Antibody variants against a spider condensin-2 subunit H2 domain

Our target is a condensin-2 complex subunit H2 C-terminal domain-containing protein from Araneoidea, and this sequence may be just one domain of it: MPGLLKNSEREPFEVHVYGNRIIKYFTDNNKNMISFAEFCEGKEHWETCRYFFACLHLAASDKVGISTIKKADGTDVLLLTLLSKD

Our starting binder is an antibody Fv, with a VH and a VL chain: VH: QVQLVQSGAEVKKPGSSVKVSCKASGYTFTDYAIHWVRQAPGQGLEWIGVIYPEEDATAYNQKFKGRATITADKSTSTAYMELSSLRSEDTAVYYCARPGSSLKYDGGNFDVWGQGTLVTVSS VL: QIQLTQSPSSLSASVGDRVTITCSASSSVIDLYWYQQKPGKAPKAWIYKTSNLESGVPSRFSGSGSGTDYTLTISSLQPEDFATYYCQQAYQHPFTFGGGTKVEIK

Computed backbone of the complex, before any changes:
């Protein structure tokens, strides 16, 4: 199995950098609404944790809205809505 | 050819339920959302909710929460909208509609519409 | 939820007139969508993402706006343009529509 990156091999966490990548994904793909799972497809668990925190940061600054839709099994799909492109 | 074909007109009594079907053809059913919109006679358009068939995930206008149930059957490429506890104010044409983009959560721009299903609620 | 207020609710105009329909959102949206509906028919997608005409829509139609204020303009009204026009936001659930603007022949 390919090795997972160790802590010392990971990029430094800067919340604004991660947040800007989320915003860029919206604009690069011409989308106003995405699922968090879609954005995080193929990412490692430690990456998804950082992006989740960045989503909360974006929401606190009114750049992204966070909402959910329900699956039939009672679980949620986490949706992100672009509120501001700036 | 992309097409949404709905079930026929229905006449219902207050307090009953109606289930409208929307059969999709000409595209991969699970790649697109199906939205439900209604229009009372002489009135504007009102969004009821949406289903994302691949995830079997739904969202509803709060106005209809508790009364509306949107489902999909992947094996028949058919979406359904059921509205319970019908009132005379629910008299409307009910439409299913599909967004133009195959991207899952792309909103807006309903460029494929069903023909509409008239539901009349009268005593 | 985001309310859309269309103005006017109806208008009467002559062939050749310039017609402007406005749609005001209760809070800022990214883009706005327009539909044309003729009696007895389902709505048709007409303008998407504020200013882009759907295939087959005549060039006399245009859309513009940003933030909370959006317009649909018909530069020279034609007989086939008599219909009801609806604006719509697809920015957040629940999706909402304007109340419609009925364009009638004078």
């Amino acid at each position: 199995m390919p090795g997972l990156l160790k802590n010392s091999e990971r990029e430094p966490f800067e919340v604004h950098v991660y947040g800007n990548r989320i915003i860029k994904y919206f604009t690069d793909n011409n989308k106003n609404m995405i699922s968090f799972a879609e954005f995080c497809e193929g990412k490692e668990h430690w990456e998804t944790c950082r992006y989740f925190f960045a989503c909360l940061h974006l929401a606190a600054s009114d750049k992204v809205g966070i909402s959910t839709i329900k699956k039939a099994d009672g679980t949620d799909v986490l949706l992100l809505t672009l509120l501001s492109k700036d | 050819q992309v097409q949404l074909v709905q079930s026929g007109a229905e006449v219902k009594k207050p307090g009953s339920s109606v289930k409208v079907s929307c059969k999709a053809s000409g595209y991969t059913f699970t790649d697109y959302a199906i939205h439900w919109v209604r229009q009372a006679p002489g009135q504007g358009l009102e969004w009821i909710g949406v289903i994302y068939p691949e995830e079997d995930a739904t969202a509803y206008n709060q106005k209809f929460k508790g009364r509306a149930t949107i489902t999909a059957d992947k094996s028949t490429s058919t979406a359904y909208m059921e509205l319970s506890s019908l009132r005379s104010e629910d008299t409307a044409v009910y439409y299913c509609a599909r967004p133009g983009s195959s991207l899952k959560y792309d909103g807006g721009n309903f460029d494929v519409w069903g023909q509409g299903t008239l539901v009349t609620v009268s005593s | 939820q985001i309310q859309l207020t269309q103005s006017p609710s109806s208008l009467s105009a002559s062939v050749g007139d310039r017609v402007t329909i406005t749609c005001s959102a209760s809070s800022s949206v990214i883009d706005l969508y327009w539909y044309q509906q003729k009696p007895g028919k389902a709505p048709k997608a007409w303008i998407y993402k504020t200013s882009n005409l759907e295939s087959g829509v005549p060039s006399r139609f245009s859309g513009s706006g940003s933030g909370t204020d959006y317009t649909l303009t018909i530069s020279s009204l034609q007989p086939e343009d008599f219909a009801t026009y609806y604006c719509q936001q697809a920015y957040q659930h629940p999706f909402t529509f304007g109340g419609g603007t009925k364009v009638e022949i004078k």

Every structure and binding effect here is a computed prediction, and none is an experimental measurement. Numbering runs sequentially along each chain and follows no antibody scheme. Binder residues carry the label VH or VL, and all others belong to the target.

The site consists mostly of strands and their adjoining loops. CDR-H2 lies along the target from I69 to A72, pairing backbone with backbone. CDR-H3 reaches K31 and a largely hydrophobic patch formed by S35, I69, V77 and L79. On the light chain, CDR-L1 meets the target's N32 and K85, while CDR-L3 covers T81 to L83. We build each design from the running best and compare the two, beginning with the starting Fv.

Design 1. We begin in CDR-H2 with VH D56->P and VH T58->N. The aspartate rests against A72 and shares a backbone hydrogen bond with it, and the threonine's backbone pairs with that of K70. Should the binder carry both changes, its affinity is predicted to hold about steady. Neither new residue can be placed reliably, so we cannot tell whether the pairing survives, a fair concern since proline has no amide hydrogen to donate. We keep the starting Fv.

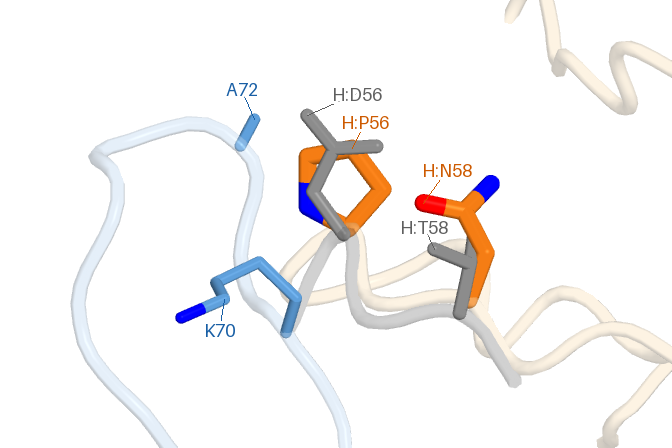
VH D56->P and VH T58->N near target K70 and A72, with old side chains in gray, new ones in orange and target residues in blue. These views use one predicted model apiece and draw its polar contacts as dashes; some don't hold up in repeat predictions, and the text doesn't count them.

Design 2. Next come VH E55->Y and VL I30->Y. The glutamate, in CDR-H2, lies against K71, and the isoleucine, in CDR-L1, touches N32 and K85. Following these changes, predicted binding is reduced, and we keep neither. Where the rings sit is uncertain. Added bulk or the loss of a negative charge beside K71 could be responsible, but we cannot separate the two changes.

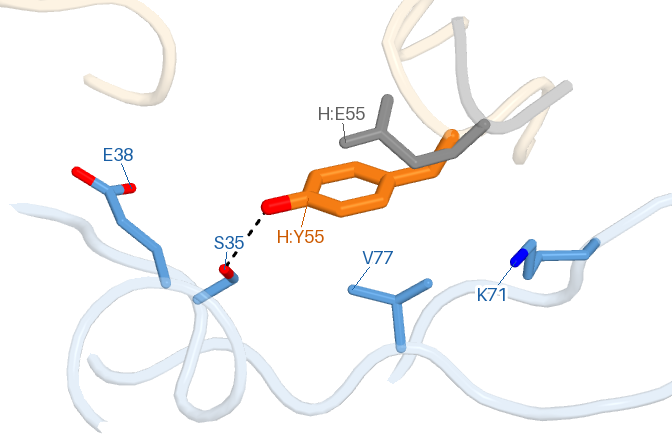
VH E55->Y with target S35, E38, K71 and V77.

Design 3. VH A57->Y replaces a CDR-H2 alanine that nestles against I69 and K71. This form of the binder is expected to grip the target less tightly, so the alanine stays. The model offers no dependable position for the tyrosine. Plausibly, a large ring does not fit where the loop runs so close to the target's strand.

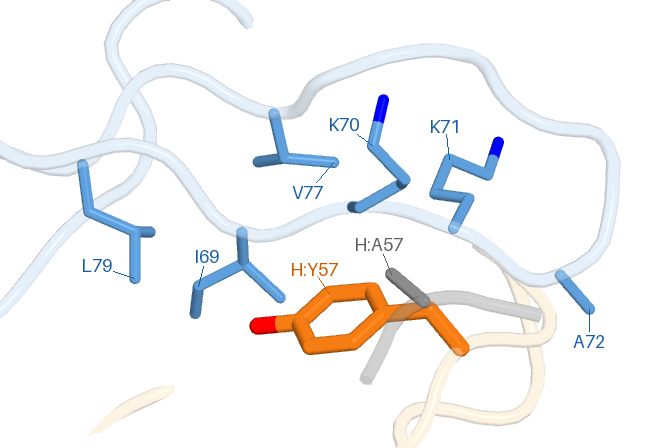
VH A57->Y with target I69 to A72, V77 and L79.

Design 4. VH T58->Q changes the threonine whose backbone bonds to K70. All told, the variant is predicted to bind much as before, and the running best stands. Glutamine makes the same backbone hydrogen bond. That probably explains the tie, since this contact uses no side-chain atoms.

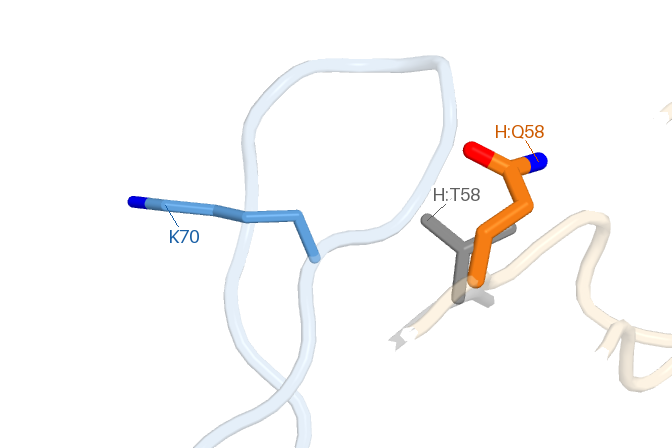
VH T58->Q beside target K70.

Design 5. VL I30->G removes the CDR-L1 side chain that meets N32 and K85. With glycine here, computed affinity stays roughly level, and we do not take the change forward. The glycine's contacts are unresolved, but the result suggests that the isoleucine contributes little on balance.

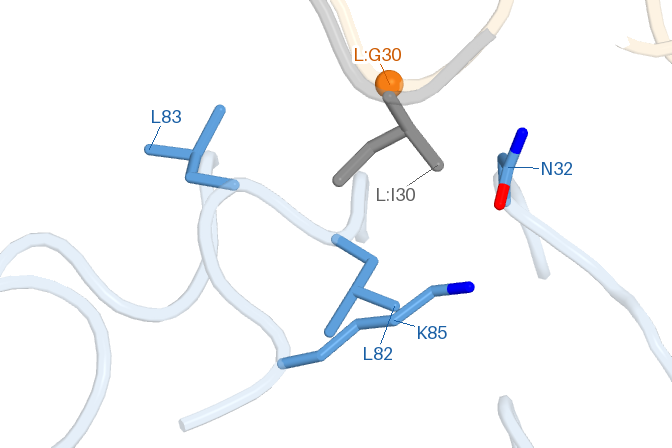
VL I30->G, laid onto the earlier design's pose, with target N32, L82, L83 and K85.

Design 6. Now we pair VH D56->N with VL I30->L. The aspartate touches A72 and bonds to its backbone, while the isoleucine contacts N32 and K85. Following the two changes, modelled binding is essentially unaltered, so we stay with the starting Fv. Asparagine preserves the A72 interactions, and leucine keeps the old neighbours while also reaching L82. The charge at VH 56 appears dispensable, and the added contact brings no evident gain.

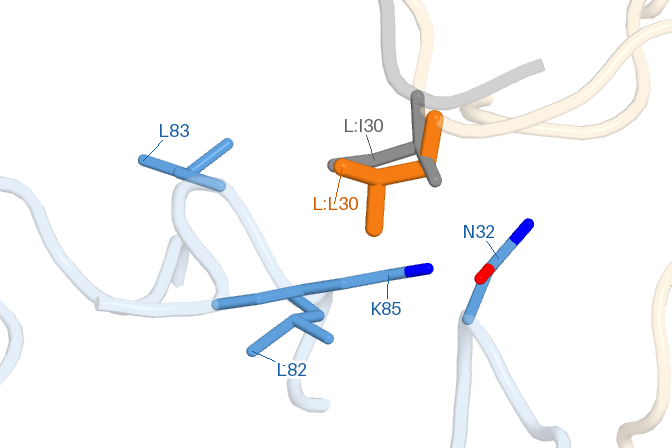
VL I30->L with target N32, L82, L83 and K85.

Design 7. VH Y105->S takes us to CDR-H3, where the tyrosine lies across S35, I69, V77 and L79. The serine form is predicted to hold the target less tightly, and we set it aside. We have no trustworthy picture of its contacts. Serine keeps a hydroxyl but lacks the ring, so it probably leaves the hydrophobic patch uncovered.

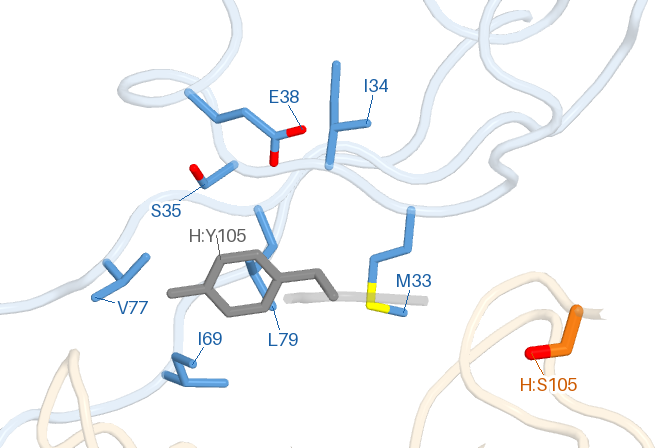
VH Y105->S, laid onto the earlier design's pose, with target residues including S35, I69, V77 and L79.

Design 8. VH Y105->E replaces the same tyrosine over the same patch. All told, this variant is expected to bind more weakly, and the tyrosine remains. The glutamate's placement is unclear, though a charged group would be a poor partner for isoleucine, valine and leucine. Together with the serine result, this suggests that the patch favors a large side chain with a broad nonpolar face.

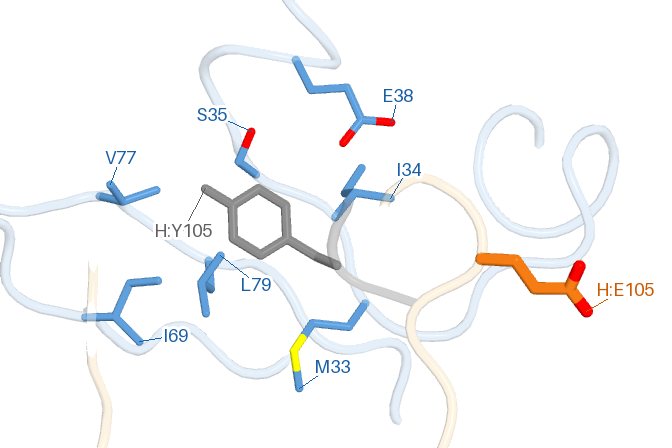
VH Y105->E, laid onto the earlier design's pose, with target M33 to S35, E38, I69, V77 and L79.

Design 9. Back in CDR-H2, we combine VH A57->Y with VH A59->L. Both alanines touch I69, and the first also touches K71. Should the binder carry this pair, its predicted affinity falls, so both alanines stay. The new side chains cannot be located with confidence, but crowding is a reasonable guess. Because the tyrosine is unfavorable alone, we learn little about the leucine itself.

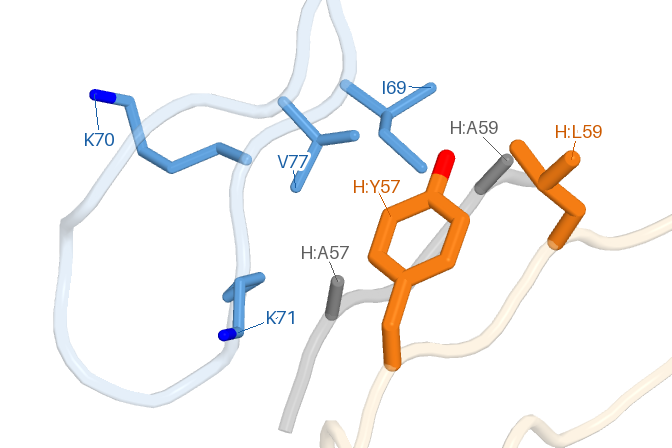
VH A57->Y and VH A59->L with target I69, K70, K71 and V77.

Design 10. VH T58->D puts an acid at the position that pairs with the backbone of K70. Following this change, computed binding is about the same, and we keep the threonine. The aspartate's geometry is uncertain. We might expect an attraction to the lysine, but no net benefit appears, which fits a position that works mainly through its backbone.

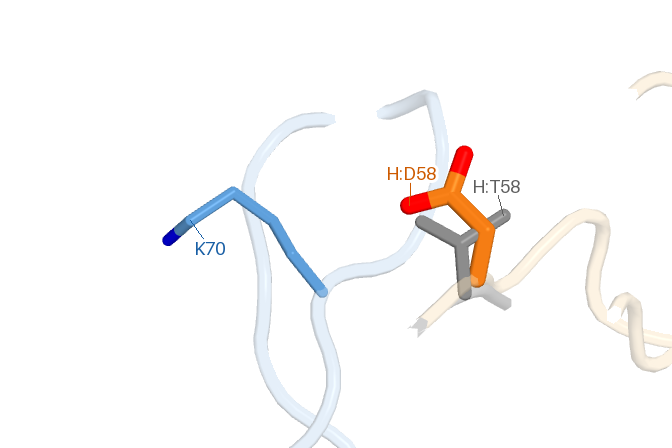
VH T58->D beside target K70.

Design 11. VL Y91->I is in CDR-L3, where the tyrosine lies against T81, L82 and L83 and hydrogen bonds to the backbone of both leucines. The isoleucine form is predicted to grip the target more tightly, and it becomes the running best. The tyrosine's hydrogen bonds are gone, but VL I91 touches T81 and bonds to it through its own backbone. Nearby, VL F95 now meets M33. A smaller aliphatic residue may let the loop settle more comfortably, outweighing the lost bonds.

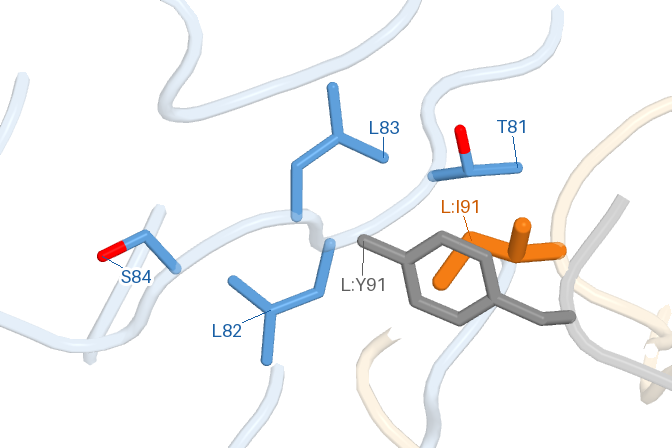
VL Y91->I with target T81, L82, L83 and S84.

Design 12. On that background, VH L103->S replaces a CDR-H3 leucine that leans on K31. All told, the variant binds more strongly in the prediction, and we carry the serine forward. It still touches K31, while VH D106 gains contact with that lysine and hydrogen bonds to the backbone of N32 and M33. The likely reason is that a small polar residue suits this polar target loop and lets the aspartate approach.

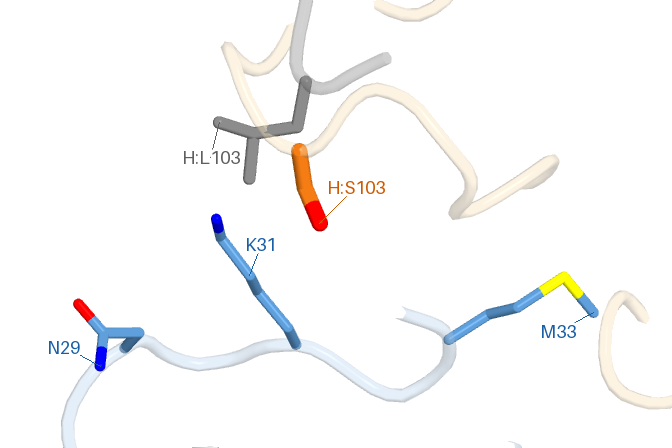
VH L103->S with target N29, K31 and M33.

Design 13. VL F95->S changes the CDR-L3 phenylalanine that rests on M33. Should the binder carry serine here, its affinity is expected to stay about level, and the running best keeps its phenylalanine. The serine makes no lasting contact with the target, and VL I91 loses a contact with L83 that it has in the running best. These losses do not explain a tie, unless both contacts are worth little.

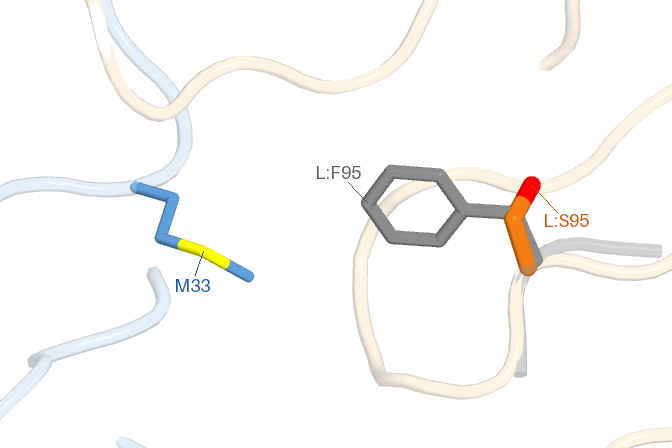
VL F95->S beside target M33.

Design 14. Here we combine VH A33->G with VL I91->L. The alanine, in CDR-H1, has no consistent contact with the target, and the isoleucine touches T81 and L83. Following these changes, predicted binding is enhanced, and both enter the running best. Glycine likewise makes no stable contact, leucine keeps the same partners, and VH E55 now also reaches V77. Leucine's shape may fit better, or glycine may let neighbouring loops adjust, but we cannot credit either change alone.

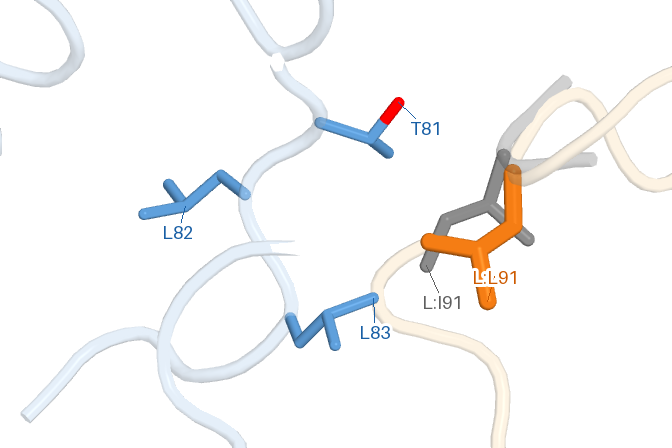
VL I91->L with target T81, L82 and L83.

Design 15. VH Y52->F and VH E55->D both fall in CDR-H2, where the tyrosine touches I69 and the glutamate lies against K71 and V77. This form is predicted to grip the target far less tightly, and we keep neither change. Phenylalanine still meets I69, and aspartate forms a salt bridge with K71 but no longer reaches V77. VH D56 loses its backbone bond to A72, VH Y105 shifts from M33 and I34 toward I69 and V77, and VL K49 gains a hydrogen bond to N32. The shorter acid may pull CDR-H2 out of alignment, or the missing hydroxyl may have supported the loop. Either way, the new salt bridge does not appear to compensate.

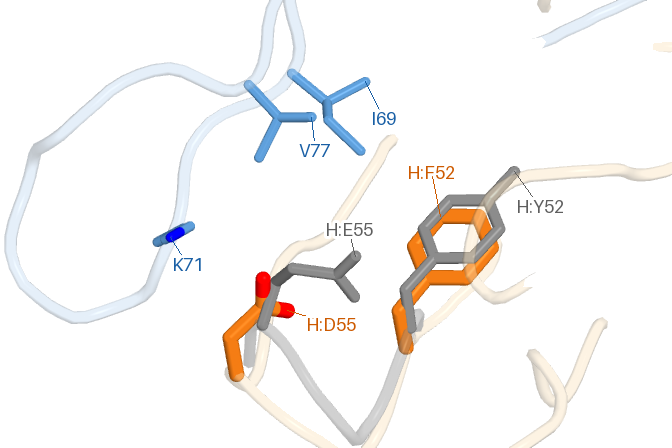
VH E55->D and VH Y52->F with target I69, K71 and V77.

The best of the series is design 14, which is predicted to bind far better than the starting Fv. It differs from the start by VH A33->G, VH L103->S and VL Y91->L.

Here is its sequence: VH: QVQLVQSGAEVKKPGSSVKVSCKASGYTFTDYGIHWVRQAPGQGLEWIGVIYPEEDATAYNQKFKGRATITADKSTSTAYMELSSLRSEDTAVYYCARPGSSSKYDGGNFDVWGQGTLVTVSS VL: QIQLTQSPSSLSASVGDRVTITCSASSSVIDLYWYQQKPGKAPKAWIYKTSNLESGVPSRFSGSGSGTDYTLTISSLQPEDFATYYCQQALQHPFTFGGGTKVEIK

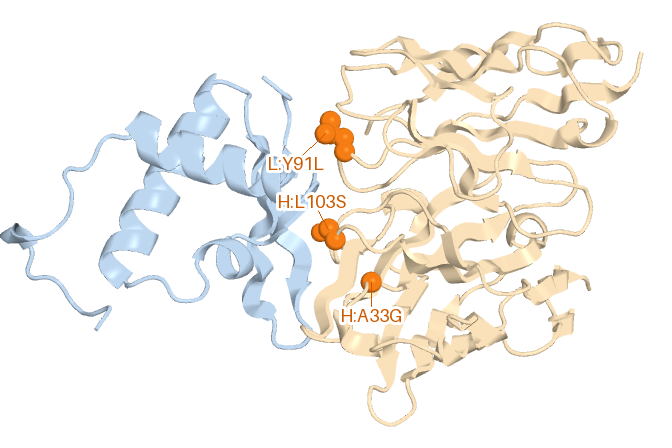
The whole final complex, with the target in pale blue, the binder in pale orange and the side chains that differ from the start as orange spheres.

So what does this target want from a binder? Along I69 to A72, the predictions favor a CDR-H2 that keeps its backbone pairing through VH 56 and VH 58, where the side chains tried make little difference. They favor a small residue at VH 57, and they favor keeping VH Y52 and VH E55, although neither is tested alone. VH A59 completes the contact with I69.

In CDR-H3, the predictions favor the large aromatic VH Y105, which in the best design covers M33, I34, S35 and L79. Near it they prefer a small polar serine at VH 103, with VH D106 bonding to the backbone of N32 and M33.

On the light chain, they favor a medium-sized aliphatic residue at VL 91 against T81 and L83, with leucine best when accompanied by VH G33. The final model also shows a salt bridge from VL D31 to K85 and hydrogen bonding from VL K49 to N30, though no design changes either residue. VL 30 tolerates glycine or leucine, and VL 95 tolerates serine.

The predictions advise against tyrosine at VH 57, a small polar or acidic residue at VH 105, and tyrosines together at VH 55 and VL 30. Above all, they advise against combining VH Y52->F with VH E55->D, however conservative those changes look.